The target was a bacterial PqqD family protein.

Target sequence: MRILKLSDNVSLKQYQEKYMLFDNLNGNIYKLNRLSYEILLLCDGKSTDEDIINNIINNFAVSTEKAAKDFDDIINTLLDKHYVLNII

Starting minibinder sequence: MSMEEIKYTPENFPEIFDFLINPKANPGFVKRVIEKLIDVLRASRKGAKEIDKIIILEDGKYSFELKEEDGNPVLEIEPIKEQ

Folding the sequences together gives this model.
Amino acid sequence: MRILKLSDNVSLKQYQEKYMLFDNLNGNIYKLNRLSYEILLLCDGKSTDEDIINNIINNFAVSTEKAAKDFDDIINTLLDKHYVLNII
Amino acid sequence: MSMEEIKYTPENFPEIFDFLINPKANPGFVKRVIEKLIDVLRASRKGAKEIDKIIILEDGKYSFELKEEDGNPVLEIEPIKEQ
Repeated sequence: MRILKLSDNVSLKQYQEKYMLFDNLNGNIYKLNRLSYEILLLCDGKSTDEDIINNIINNFAVSTEKAAKDFDDIINTLLDKHYVLNII
Repeated sequence: MSMEEIKYTPENFPEIFDFLINPKANPGFVKRVIEKLIDVLRASRKGAKEIDKIIILEDGKYSFELKEEDGNPVLEIEPIKEQ
């Protein structure tokens, strides 16, 4: 069980159908798909993995299996880059 | 692919600018991105392509100018004073 928070050093941005993550310290720019953007919006330092996955299932037309896989893919990548933090 | 890093190459400069303008990015972040673009230009040993635009950031409008002085790229970003 993890409690996930987006680093204060990154910014999520959305304009029309473009979704982006900005690394404010290094100036790196990443394109995101919409589901990844929505997952990262839920990384509020209060929600567990289960809370976030359940929110995605309830609000998007995706199976539990796909939601959990897409969640794991983006979260593990961003934990490795320190863009997402596990605060416990 | 859920996340893709945008590479800093001269071919990607128009797309990078588009991302910065469209999401109304923070001015400090914009300056850092532009510094990386200048570093790419200097490393490639190509002259700066002049750009003179008005951009809209989170805290207002800015005059953005990329030009060449003495063979070196120079970036100037200044807020536009509104009356």

All structures and binding effects here were predicted from modelled interfaces, not measured.

Introducing L20Q was predicted to lower binding sharply. Leu20, in the binder's first helix, had no steady contact with the target, yet with glutamine there the model could not place the binder confidently. The leucine may have supported the binder's own fold, a job that suits a polar amide poorly. The starting design remained the incumbent.

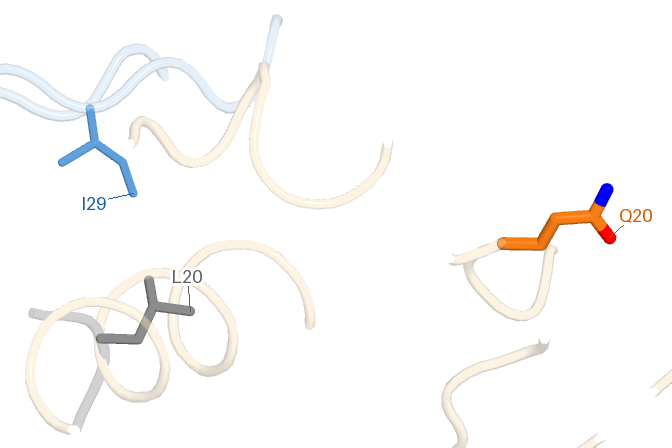
L20Q laid onto the earlier design's pose near target Ile29, with the old side chain gray, the new one orange and the target blue. Only one of the repeated predictions is pictured each time, with dashes for its possible hydrogen bonds; the text goes by what most predictions agree on, which may be fewer bonds.

Relative to the incumbent, I16W made the predicted interaction much weaker. Ile16, also in the first helix, only grazed target Ile29, and the tryptophan mutant had no reliable pose. A bulky indole may simply not have fitted there.

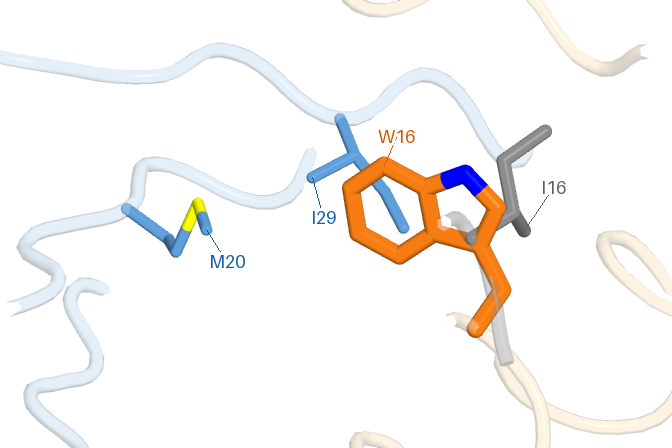
I16W with target Met20 and Ile29.

The short version for L20G: likely much worse binding. As with glutamine, no convincing complex emerged. Glycine removes the side chain and tends to destabilize helices, so both results suggested that the binder relied on hydrophobic bulk at position 20, even without a steady target contact.

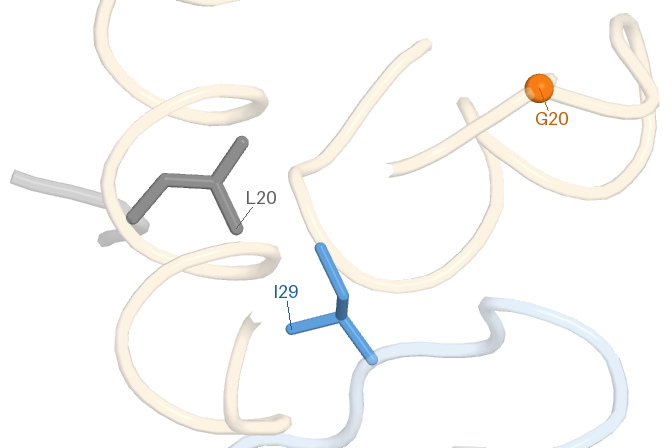
L20G laid onto the earlier design's pose near target Ile29.

Introducing E5H lowered predicted binding. Glu5, on the binder's first strand, rested against target Tyr30, and histidine kept that contact while adding Asn28. Elsewhere, binder Glu15 switched its salt bridge from target Lys31 to Lys18, and binder Phe19 and Pro23 each lost a contact as others formed. That rearrangement may have outweighed the local gain, and Glu5 stayed.

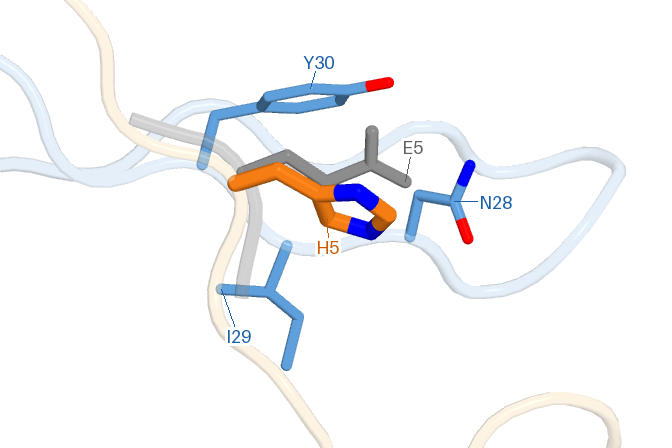
E5H with target Asn28, Ile29 and Tyr30.

Against the incumbent, D18L gave a weaker modelled interaction. Asp18, in the first helix, had no lasting target contact, whereas leucine packed against target Tyr15. But binder Glu15 again paired with target Lys18, and binder Phe19, Phe29 and Val33 lost touch with target Lys31, Asp23 and Gly27, respectively. The new hydrophobic contact apparently did not pay for the shift.

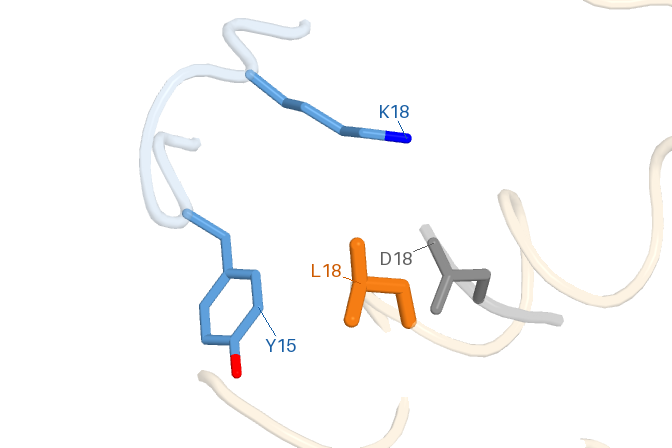
D18L with target Tyr15 and Lys18.

For N22L+K24M, the forecast was no real change in binding. Leucine lay against target Tyr15 just as the helical Asn22 had, while methionine in the following loop gave up Lys24's faint contact with target Lys13. Nearby contacts shuffled a little. The greasier pair offered no evident advantage and was not kept.

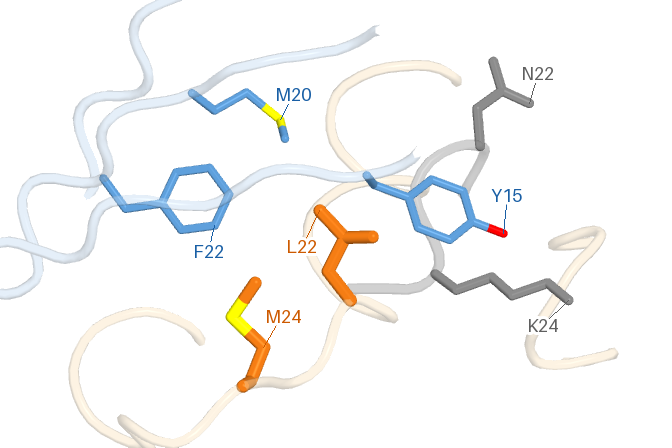
N22L+K24M with target Tyr15, Met20 and Phe22, the old binder laid onto the new pose.

Introducing V33R was expected to cut binding severely. Val33, in the binder's second helix, sat against target Gly27, and arginine left the model without a trustworthy pose. Glycine lets a neighbor approach the backbone closely, which probably left little room for a long, charged side chain.

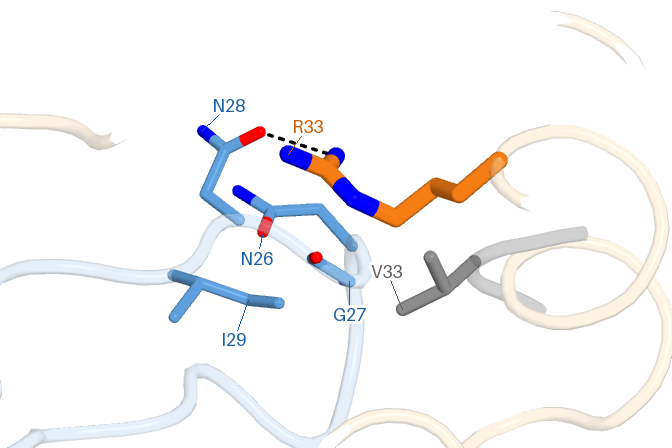
V33R with target Asn26, Gly27, Asn28 and Ile29.

Relative to the incumbent, F19I strengthened the predicted interaction. Phe19, in the first helix, had spread across target Lys18, Met20, Ile29 and Lys31. Isoleucine kept Met20 and Ile29, dropped both lysines and picked up Phe22. A smaller aliphatic group may have settled more easily onto this hydrophobic patch of the target's sheet. This mutant became the incumbent.

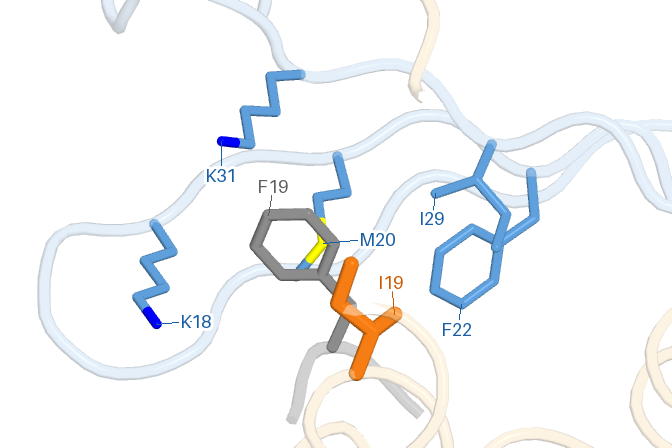
F19I with target Lys18, Met20, Phe22, Ile29 and Lys31.

The short version for S2K: likely no change in binding. Ser2, near the binder's N-terminus, made a backbone hydrogen bond with target Asn33. Lysine preserved it and added salt bridges to target Asp70 and Asp73. Exposed ion pairs often gain little over contact with water, which could explain the flat result. Ser2 stayed.

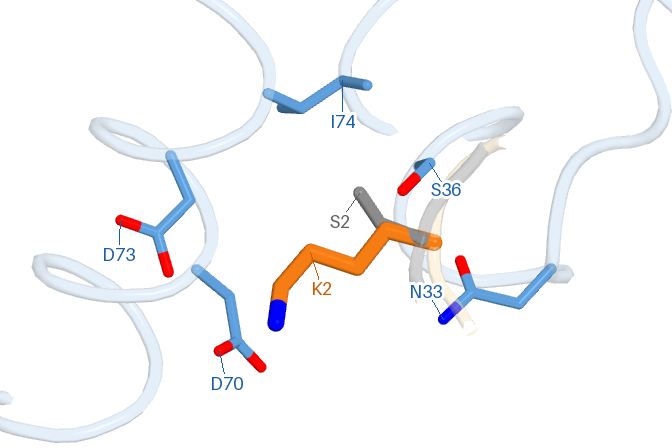
S2K with target Asn33, Ser36, Asp70, Asp73 and Ile74.

Introducing P23V+I34M raised predicted binding. At the end of the first helix, Pro23 had packed against target Lys13 and Phe22, and valine held both while also reaching Tyr15. Neither isoleucine nor methionine at position 34, in the second helix, touched the target consistently. Valine's wider reach was a plausible cause, but an internal effect of methionine could not be excluded. Both mutations were carried forward.

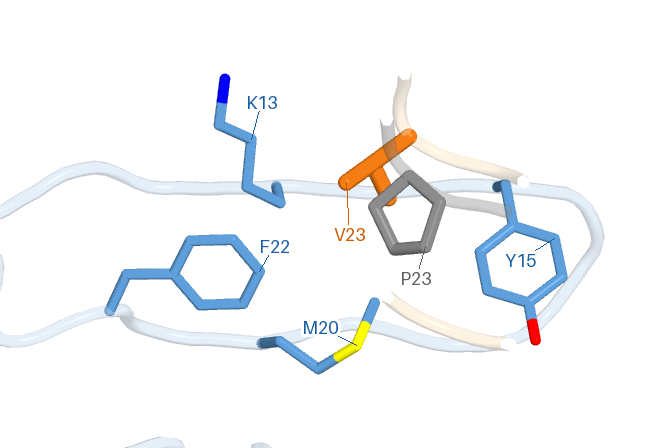
P23V with target Lys13, Tyr15, Met20 and Phe22.

Compared with the new incumbent, E15I+F29I weakened the computed interaction. Replacing Glu15 in the first helix removed a salt bridge to target Lys31. In the second helix, Phe29 had covered target Phe22, Asn24, Gly27 and Ile29, but isoleucine reached only the first two. Binder Val33 also moved from target Gly27 to Ile29. Lost charge pairing, reduced coverage or both could have been responsible.

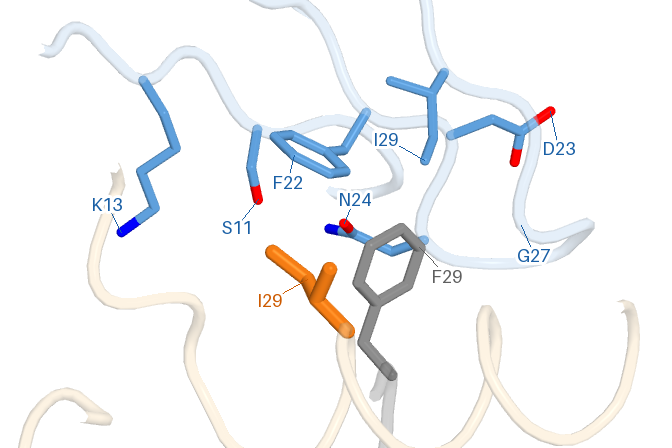
F29I with target residues including Phe22, Asn24, Gly27 and Ile29.

For M3I+F29N, the prediction was about the same binding. Met3, on the first strand, lay between target Tyr30 and Leu32 and the helical residues Ile74, Leu78 and Lys81. Isoleucine fell short of the last two. Asparagine at binder position 29 lost target Gly27 and Ile29 but kept Phe22 and hydrogen-bonded to Asn24. That bond may have offset some lost packing, though the two mutations could not be judged separately. Neither was adopted.

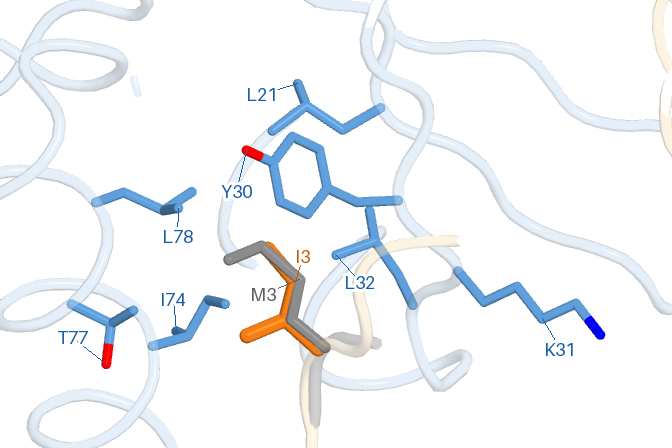
M3I with target residues including Tyr30, Leu32, Ile74 and Leu78.

Introducing I19L was predicted to improve binding. In the incumbent, Ile19 touched target Met20 and Phe22, while leucine kept only Met20. Binder Phe29 gained target Asp23, and binder Glu15 lost its salt bridge to target Lys31. These contacts did not readily explain the improvement, although leucine generally suits a helix better than beta-branched isoleucine does. The mutant took over as incumbent.

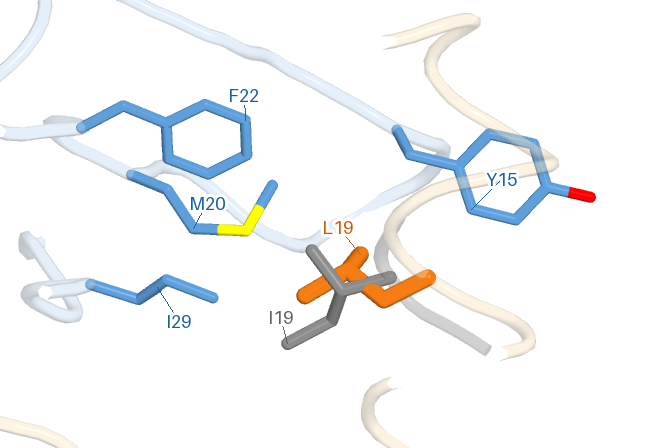
I19L with target Tyr15, Met20, Phe22 and Ile29.

Relative to that design, S2L+M3I made the modelled interaction weaker. Leucine kept the backbone bond to target Asn33 and added packing on Asp73 and Ile74, while isoleucine again failed to reach target Leu78 and Lys81. Since M3I had also appeared in a neutral pair, the loss could not be pinned on it alone. Ser2 and Met3 remained.

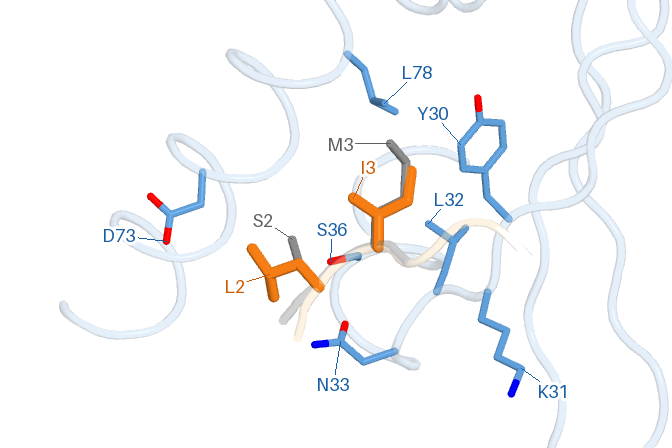
S2L+M3I with target residues including Tyr30, Leu32, Asn33, Asp73 and Leu78.

The short version for E5Q: likely unchanged binding. Glutamine kept the contact with target Tyr30 and hydrogen-bonded to Asn28, and binder Tyr8 gained a bond to the backbone of target Ile29. Meanwhile, binder Lys36 lost its own bond to target Asn28, so this looked largely like an exchange of partners. The charge at position 5 seemed dispensable, but the incumbent stood.

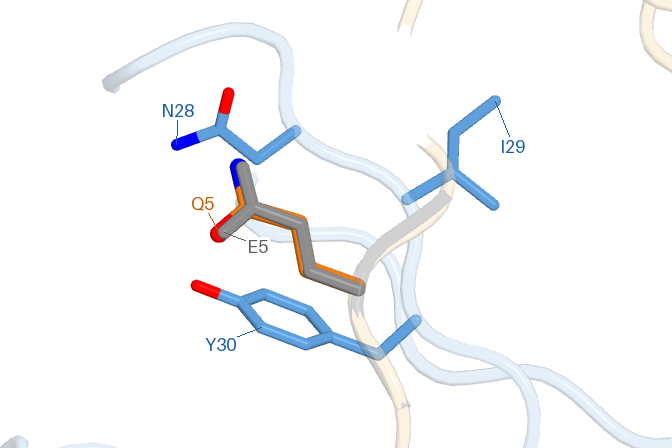
E5Q with target Asn28, Ile29 and Tyr30.

Introducing M3F reduced predicted binding. Phenylalanine retained all of methionine's partners and added target Thr77 and Tyr83, but binder Ser2 lost its backbone hydrogen bond to target Asn33. The rigid ring may have pried the start of the strand away where flexible methionine could adapt.

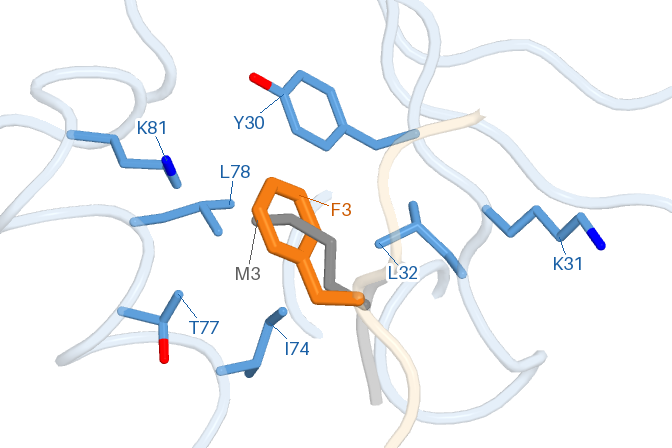
M3F with target Tyr30, Lys31, Leu32, Ile74, Thr77, Leu78 and Lys81.

Retested on the current incumbent, S2K left the predicted interaction neither stronger nor weaker. The backbone bond to target Asn33 survived, and lysine lay against target Asp70 and Asp73, this time forming a salt bridge only with Asp70. Once more, the added charge brought no clear benefit and was not kept.

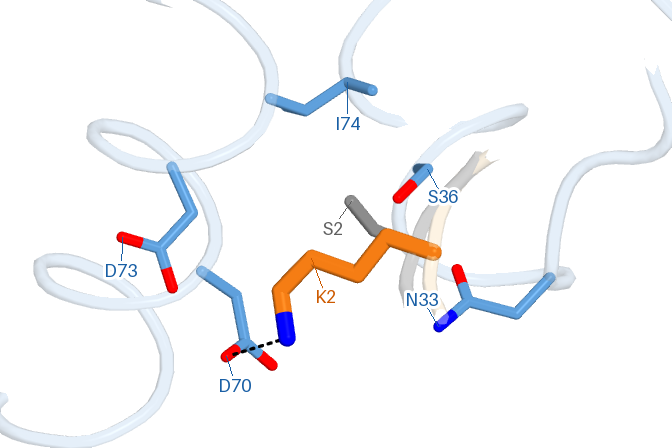
S2K with target Asn33, Ser36, Asp70, Asp73 and Ile74.

For I16P+V23L, the outlook was far worse binding. Proline brushed target Ile29 as Ile16 had, and leucine met the same target residues as Val23: Lys13, Tyr15 and Phe22. The contacts therefore did not account for the drop. Proline lacks the backbone NH that a helix uses for hydrogen bonding, making it a natural suspect, but the larger leucine could also have contributed.

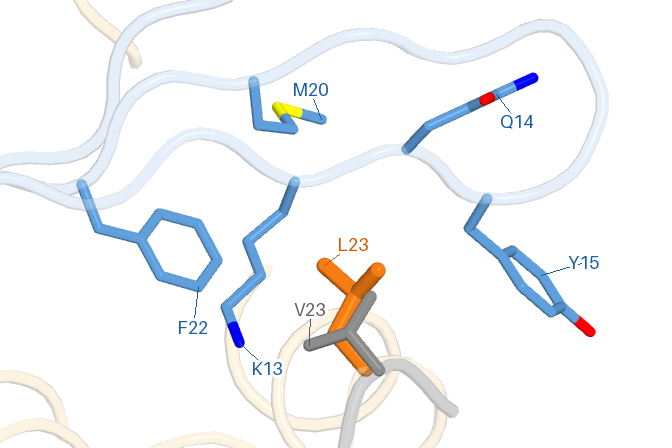
V23L with target Lys13, Gln14, Tyr15, Met20 and Phe22.

The best design overall was the I19L mutant, which carried F19L+P23V+I34M relative to the start. It had a confidently modelled interface and was predicted to bind far better than the starting design.

Final sequence: MSMEEIKYTPENFPEIFDLLINVKANPGFVKRVMEKLIDVLRASRKGAKEIDKIIILEDGKYSFELKEEDGNPVLEIEPIKEQ

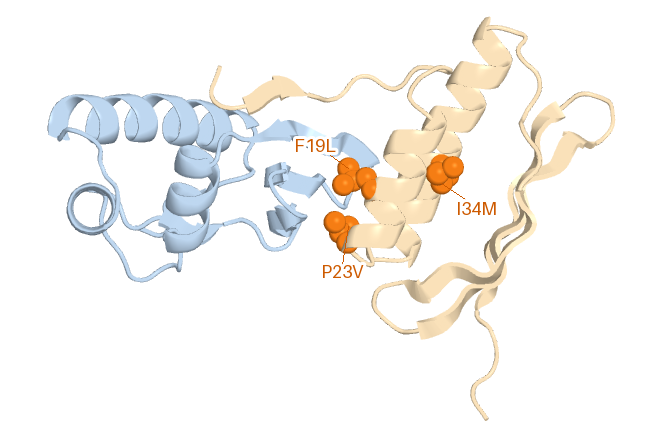
The final complex, with the target pale blue, the binder pale orange and the side chains that differ from the start as orange spheres.

For this target, the predictions favored a binder that paired with an exposed strand and laid two helices over the neighboring surface. Binder Ser2, Glu4, Ile6 and Tyr8 hydrogen-bonded to the backbone of target Asn33, Lys31, Ile29 and Gly27, respectively. Flexible, hydrophobic Met3 reached from target Tyr30 and Leu32 to Ile74, Leu78 and Lys81, and glutamate or glutamine served at position 5 beside target Tyr30.

On the first helix, the predictions preferred medium-sized aliphatic side chains: Leu19 against target Met20, Leu20 against Phe22, and Val23, which arrived together with Met34, against Lys13, Tyr15 and Phe22. On the second, Phe29 covered target Phe22, Ile29 and the turn between them, though asparagine was tolerated in one combination. Compact Val33 sat on target Gly27, while binder Arg32 and Lys36 hydrogen-bonded to the backbone of that turn.

The predictions argued against rings at binder positions 3, 5 and 19, leucine at 18, glutamine or glycine at 20, arginine at 33, and tryptophan or probably proline at 16. Extra salt bridges from position 2 earned nothing, and added contacts often failed to help when existing ones were disturbed.